Q: The target is proteasome chaperone 3 from Zygosaccharomyces.

Target sequence: MYHKEFTVGFPEEVLPRAELELHSVHFNNKILLQVRCNGEMDATYEVLPRGLEPLQRPLAGFSVDDDEFSGDHMSDWQVICRLGDSNDAQLPVVCTQIGELYRRVIIPSNVDGLYQNDEIQSRGLVITMSSKMWKDNEKNFEKLIFVLGSIKQMYNS

Starting minibinder: SSDEEFFIFLLYLLGNLAIAKLSGDPKAFEKVAERIIKKLEEEKESEDTSDEQREILDKMIEYVKSLQ

Here is the predicted structure of the unmutated complex.
Amino acid sequence: MYHKEFTVGFPEEVLPRAELELHSVHFNNKILLQVRCNGEMDATYEVLPRGLEPLQRPLAGFSVDDDEFSGDHMSDWQVICRLGDSNDAQLPVVCTQIGELYRRVIIPSNVDGLYQNDEIQSRGLVITMSSKMWKDNEKNFEKLIFVLGSIKQMYNS
Amino acid sequence: SSDEEFFIFLLYLLGNLAIAKLSGDPKAFEKVAERIIKKLEEEKESEDTSDEQREILDKMIEYVKSLQ
């Protein structure tokens, strides 16, 4: 079992007096990720590779296919609300972007700490996060950038 | 609502840009940034886009350009 953790303060201009706490635990068949803000988490989402045969289909790849980064990531992931407001339309997008970060950036970059027998795309994510940090729409882009960058940094340290 | 869909659209596009940046591939980042700017400009010209939404799109285009 492999785990990482990372704690960092949000920039004042993004979310004043707010601390981000990240924890991840890697299992053979799933990755658990906690995204805690000021000690709070209140929503849980399951993020699964989508498709008729998700375990048998290769990823679209980073190559020739013109949608590599343009990218209909929502069609690549099934996001299921397990705890929280199932009518929230914003948090599934956040979860999809986290899933894509793992697929395209984190797992390919961390072979040494993540050497496993399973196919990368066979693993789903279970993300528990603060929903409160996303309620003010005005800064959510900056929050998303910071959260994605912080998750990546957690695996670099 | 139309505003909710609009902010979700922005969050999705700019999340893609963030992931491209974090990949460490400057060519990928530049391509995604160009595509996002083009998409934002197209959205500005849509008849369904309000004046308030156009102001937000203008700010977002400037932000993406500043990252290049």

A: All structures and binding outcomes here come from computation, not measurement.

Q: The first step is L11F+L14F+N16F, in binder helix 1. Leu11 touches the target's Gln90, Val93, Asn140 and Leu144, Leu14 meets its Phe141, and Asn16 hydrogen-bonds to its His73 and Gln97. Better binder, worse binder, or equivalent?

A: Equivalent, by prediction, so the starting design remains the template. Binder Phe11 additionally reaches target Val94, Trp134 and Phe141, while Phe14 keeps the same partner. Phe16 trades its hydrogen bonds for contact with target Phe62 and Phe69. Added packing may offset lost polar bonds.

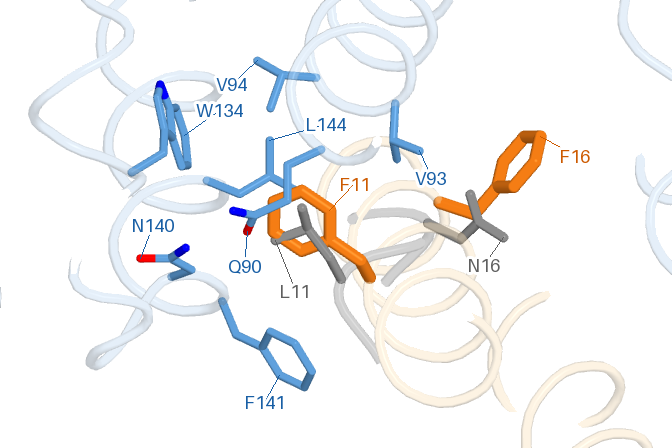
L11F and N16F, with old side chains gray, new ones orange, and target residues, including Val93, Trp134 and Phe141, blue. Only one of the repeated predictions is pictured each time, with dashes for its possible hydrogen bonds; only those that persist from model to model count as bonds in the text.

Q: Binder Phe7 grazes target Asn137, Ala28 touches target Phe69, and Tyr63 rests on target Phe141. Does F7L+A28L+Y63R compromise recognition?

A: No, predicted recognition is about the same, and the template stays. The leucines lie against target Asn137 and Phe69, and Arg63 forms a salt bridge with target Glu142, perhaps only compensating for the lost aromatic contact.

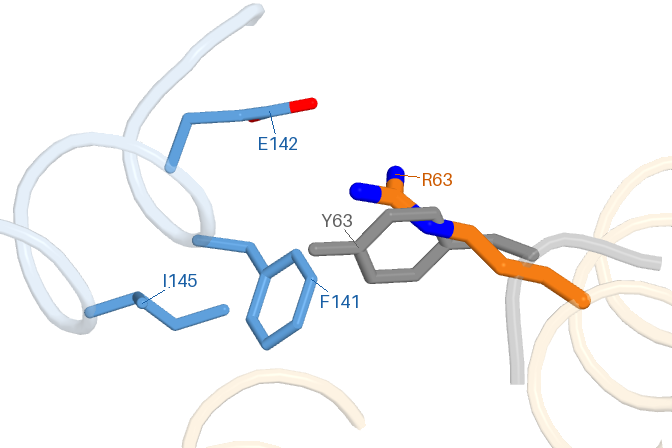
Y63R beside target Phe141, Glu142 and Ile145.

Q: Quick sanity check on L14W+V32I+R35F. Leu14 meets target Phe141; in helix 2, Val32 touches target Phe69 and Arg35 skims target Asp66 and Ser70. Gain, loss, or wash?

A: A predicted loss. Trp14 and Ile32 keep the same partners, and Phe35 meets target Gly71. The contacts don't explain the decline, and no single edit can be blamed.

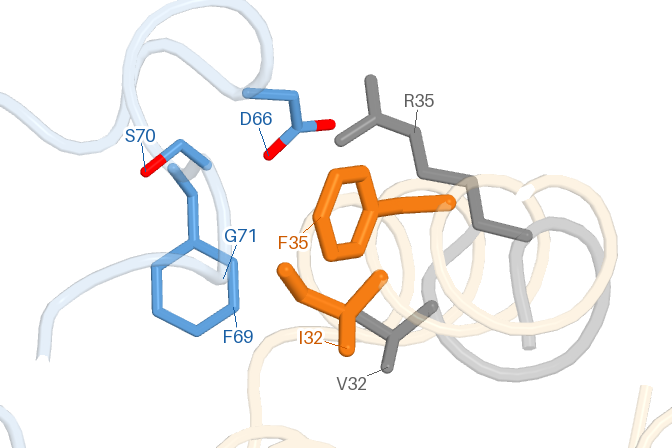
R35F and V32I with target Asp66, Phe69, Ser70 and Gly71.

Q: Binder Ile8 touches target Ala89. Binder Tyr12 hydrogen-bonds to the target backbone from Gly71 to His73 and reaches its Met74 and Val93, while binder Asn16 bonds to target His73 and Gln97. How does I8L+Y12N+N16T look for binding?

A: Promising: predicted binding improves, and this becomes the template. Leu8 spans target Ala89, Gln90 and Val93. Asn12 keeps the bond to target Gly71 and engages target Gln97 through its side chain as well as its backbone. Thr16 bonds to target His73 and Gln97 and touches its Phe69. Broader packing and compact polar groups may both help, but the edits share the credit.

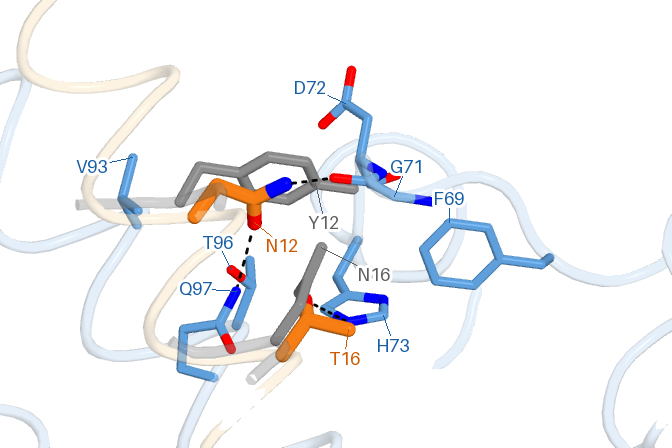
Y12N and N16T with target Phe69, Gly71, His73 and Gln97.

Q: Evaluate L8Y, replacing that leucine against target Ala89, Gln90 and Val93: better, worse, or equivalent?

A: A far worse binder in the prediction. Tyr8 has the same partners, while binder Thr16 loses its packing against target His73. The ring may be too bulky, shifting the helix.

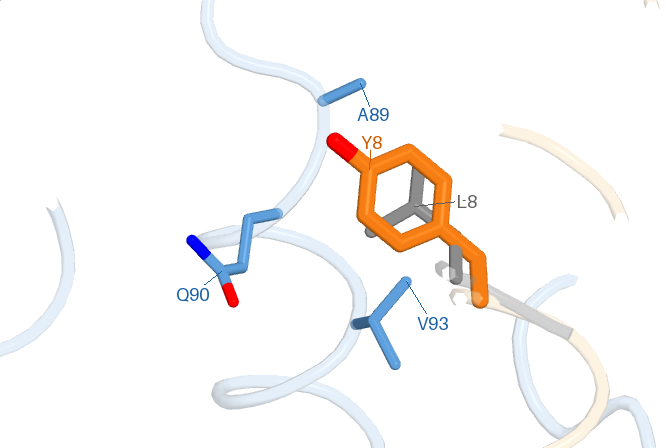
L8Y against target Ala89, Gln90 and Val93.

Q: Lys65, in binder helix 3, has no lasting target contact. Does K65R compromise recognition?

A: No, modelled recognition is unaffected. Arg65 also finds no partner and keeps the charge, so the target probably sees little difference. The template retains lysine.

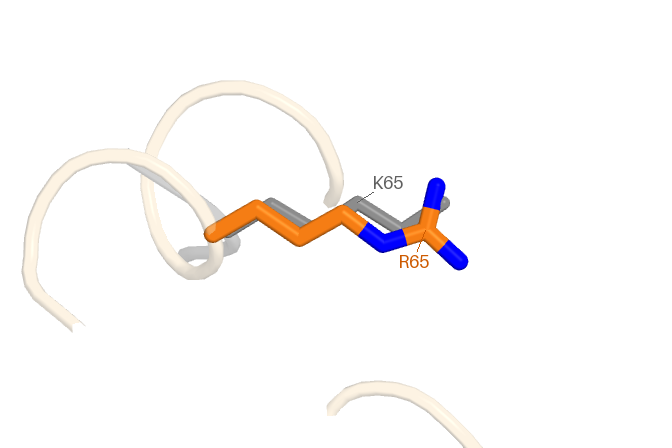
K65R, with no target residue near enough to draw.

Q: Next is I19F+L22T+V32W. Ile19 touches target Gln97, Glu100, Leu101 and Leu148; Leu22 sits against target Leu101, Leu148, Gly149 and Lys152; Val32 now meets target Phe62. Gain, loss, or wash?

A: A large predicted loss. The binder cannot be placed reliably, so its new contacts are unknown. Crowding by the rings or loss of leucine's hydrophobic surface could be responsible.

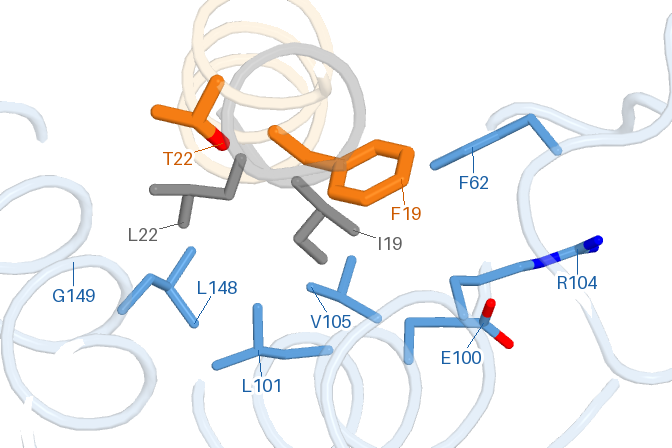
I19F and L22T, overlaid on the earlier design's pose, near target Glu100, Leu101 and Leu148.

Q: Binder Lys31 leans on target Val64. How does K31R look?

A: Unremarkable, with predicted binding essentially unchanged, so the template stands. Arg31 holds no persistent contact, suggesting that this one contributes little.

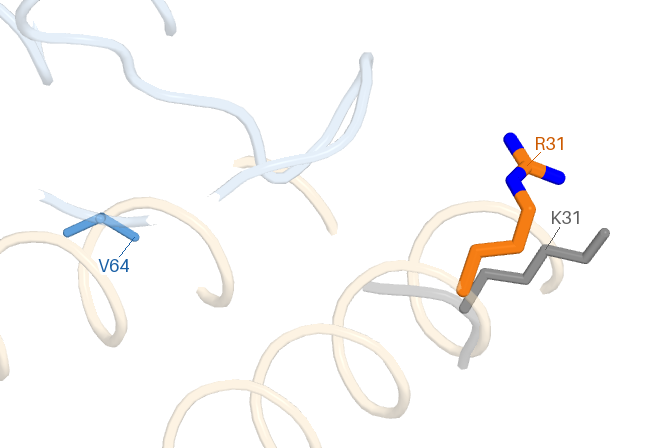
K31R near target Val64.

Q: Evaluate S23L, where the serine only brushes target Val105. Better, worse, or equivalent?

A: Worse, as computed. Leu23 reaches target Gly61, Phe62 and Val105, and binder Arg35 gains a hydrogen bond to the backbone of target Asp66. These additions don't explain the decline, though leucine might crowd the target loop.

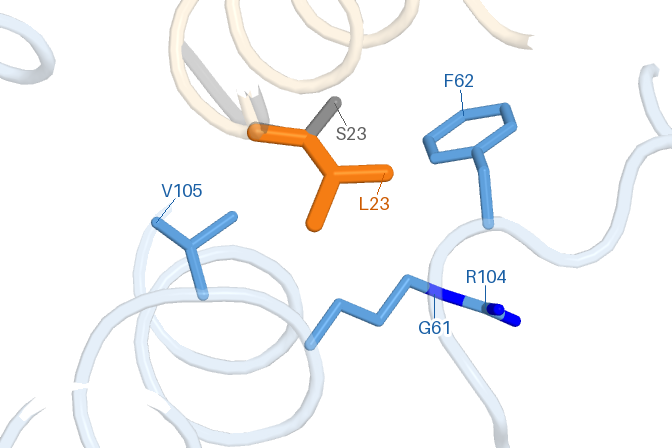
S23L among target Gly61, Phe62, Arg104 and Val105.

Q: Binder Leu11 contacts target Val93, Phe141 and Leu144. Binder Thr16 bonds to target His73 and Gln97 and, like binder Ile36, touches target Phe69. Does L11H+T16I+I36M compromise recognition?

A: Yes, predicted recognition is severely compromised, with no trustworthy bound arrangement. Histidine brings polarity to a hydrophobic patch, and isoleucine lacks threonine's hydrogen-bonding hydroxyl. Either could matter, but neither is separated from I36M.

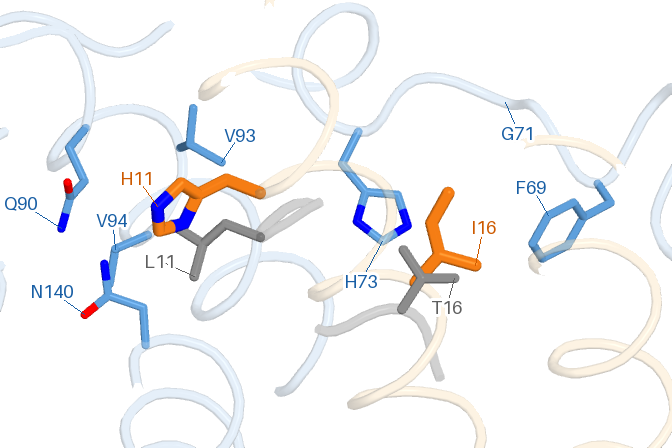
L11H and T16I with target Phe69, His73, Gln90 and Val93.

Q: Quick check on F7H, whose phenylalanine now lies against target Gln90, Asn140 and Phe141: gain, loss, or wash?

A: A large predicted gain, giving a new template. His7 keeps contact with target Phe141 and hydrogen-bonds to target Gln90, which binder Leu11 now touches too. Histidine probably suits this partly polar spot by offering both a flat ring and hydrogen-bonding nitrogens.

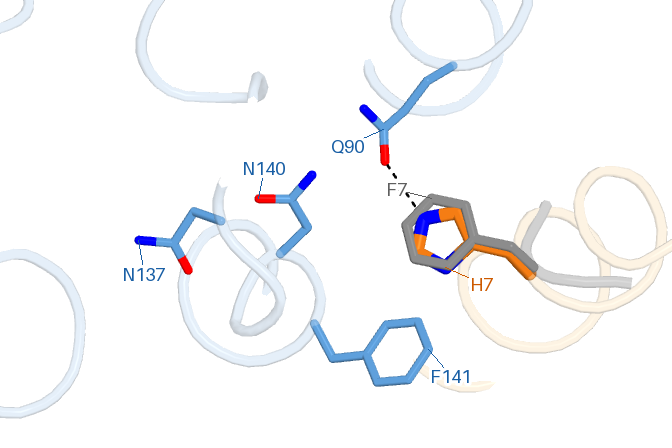
F7H with target Gln90, Asn137, Asn140 and Phe141.

Q: Binder Ala20 sits against target Phe62. How does A20K look for binding?

A: Poor; predicted binding deteriorates sharply. Lys20 finds no stable partner, although binder His7 picks up target Asn137. A long, charged side chain probably fits badly where a methyl group meets an aromatic ring.

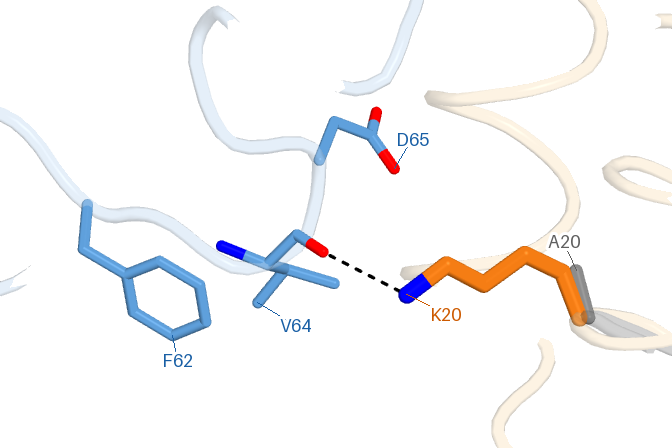
A20K near target Phe62, Val64 and Asp65.

Q: Evaluate H7F+I19T+E42A. His7 engages target Gln90 and Phe141, Ile19 touches target Phe62, Gln97, Glu100 and Leu101, and Glu42 has no regular partner. Better, worse, or equivalent?

A: A worse binder is predicted. Phe7 keeps target Phe141 but loses the hydrogen bond, Thr19 touches only target Leu101 and Arg104, and Ala42 stays unengaged. Undoing F7H likely contributes; the other edits' effects are unresolved.

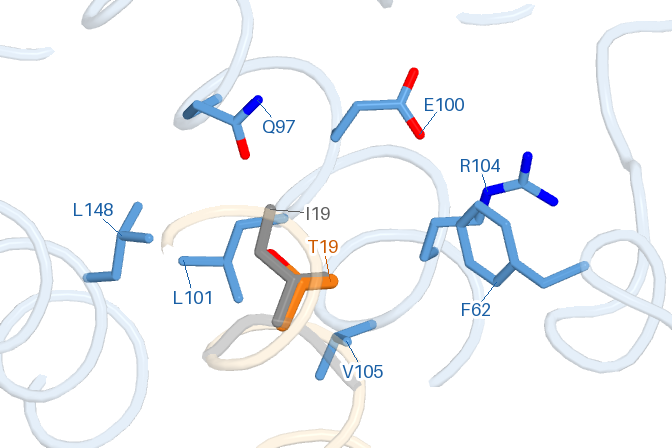
I19T with target Phe62, Gln97, Glu100, Leu101 and Arg104.

Q: Binder Leu11 and Leu14 share target Phe141, and binder Leu22 covers the patch around target Leu101 and Leu148. Does L11K+L14Q+L22F compromise recognition?

A: Yes, badly, according to the prediction, which settles on no dependable placement. Burying charged or polar groups is plausibly costly, and Phe22 may be too large, but the causes cannot be separated.

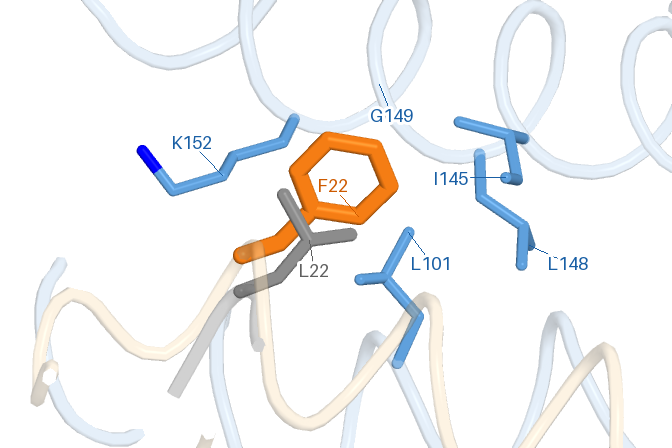
L22F with target Leu101, Ile145, Leu148, Gly149 and Lys152.

Q: Binder Asn12 bonds to the target's Gly71 backbone and its Gln97. Is N12T a gain, loss, or wash?

A: A computed loss. Thr12 retains only its backbone bond to target Gln97, and binder Thr16 loses its own bond to that residue. Threonine seems too short to bridge the target's loop and helix as asparagine does.

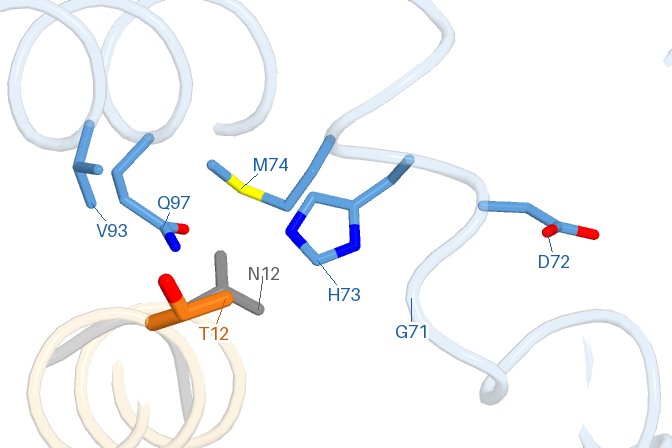
N12T with target Gly71, His73 and Gln97.

Q: How does L14V look, given that the leucine touches only target Phe141?

A: Promising: modelled binding improves, and the edit joins the template. Val14 contacts both Phe141 and Ile145 of the target. Its compact, branched shape may sit more snugly against that helix.

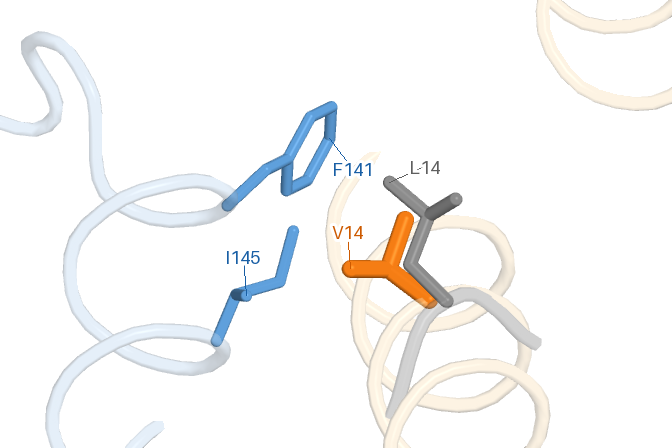
L14V against target Phe141 and Ile145.

Q: Evaluate R35N, where the arginine rests on target Phe69: better, worse, or equivalent?

A: Equivalent in the prediction, so the template keeps arginine. Asn35 makes no sustained contact, which suggests this one is dispensable.

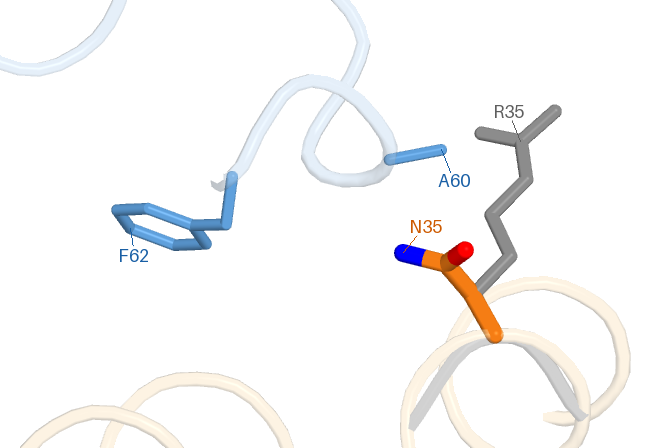
R35N, with the old binder overlaid on the new pose, near target Ala60 and Phe62.

Q: Which design is best overall?

A: The one carrying F7H+I8L+Y12N+L14V+N16T. It is predicted to bind far better than the start, with a confidently modelled interface.

Final sequence: SSDEEFHLFLLNLVGTLAIAKLSGDPKAFEKVAERIIKKLEEEKESEDTSDEQREILDKMIEYVKSLQ

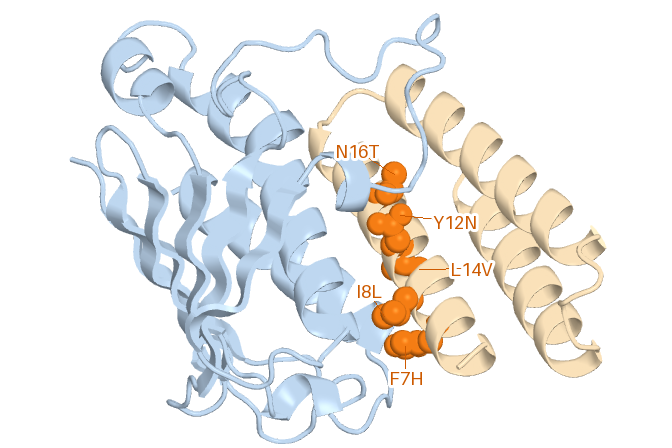
The final complex, with the target pale blue, the binder pale orange, and side chains that differ from the start as orange spheres.

Q: What does this target want from a binder?

A: The predictions favor an interface carried by binder helix 1, with moderately sized hydrophobic side chains against the target's helices. Binder Leu8 and Leu11 cover the area around target Val93, binder Val14 meets target Phe141 and Ile145, and binder Ile19 and Leu22 flank target Leu101. Small binder residues, Ala20 and Ser23, suit target Phe62.

They also favor polar groups with the reach to hydrogen-bond: binder His7 to target Gln90, binder Asn12 to target Gly71 and Gln97, and binder Thr16 to target His73 and Gln97. The preferences at binder positions 11, 16, 19 and 22 are less certain, resting on combined edits, and the single swaps at 31, 35 and 65 matter little.

The predictions argue against tyrosine at binder position 8, threonine at 12, lysine at 20, leucine at 23 and, more tentatively, polar replacements in the hydrophobic patches. They reward a close fit and well-placed hydrogen bonds over added bulk.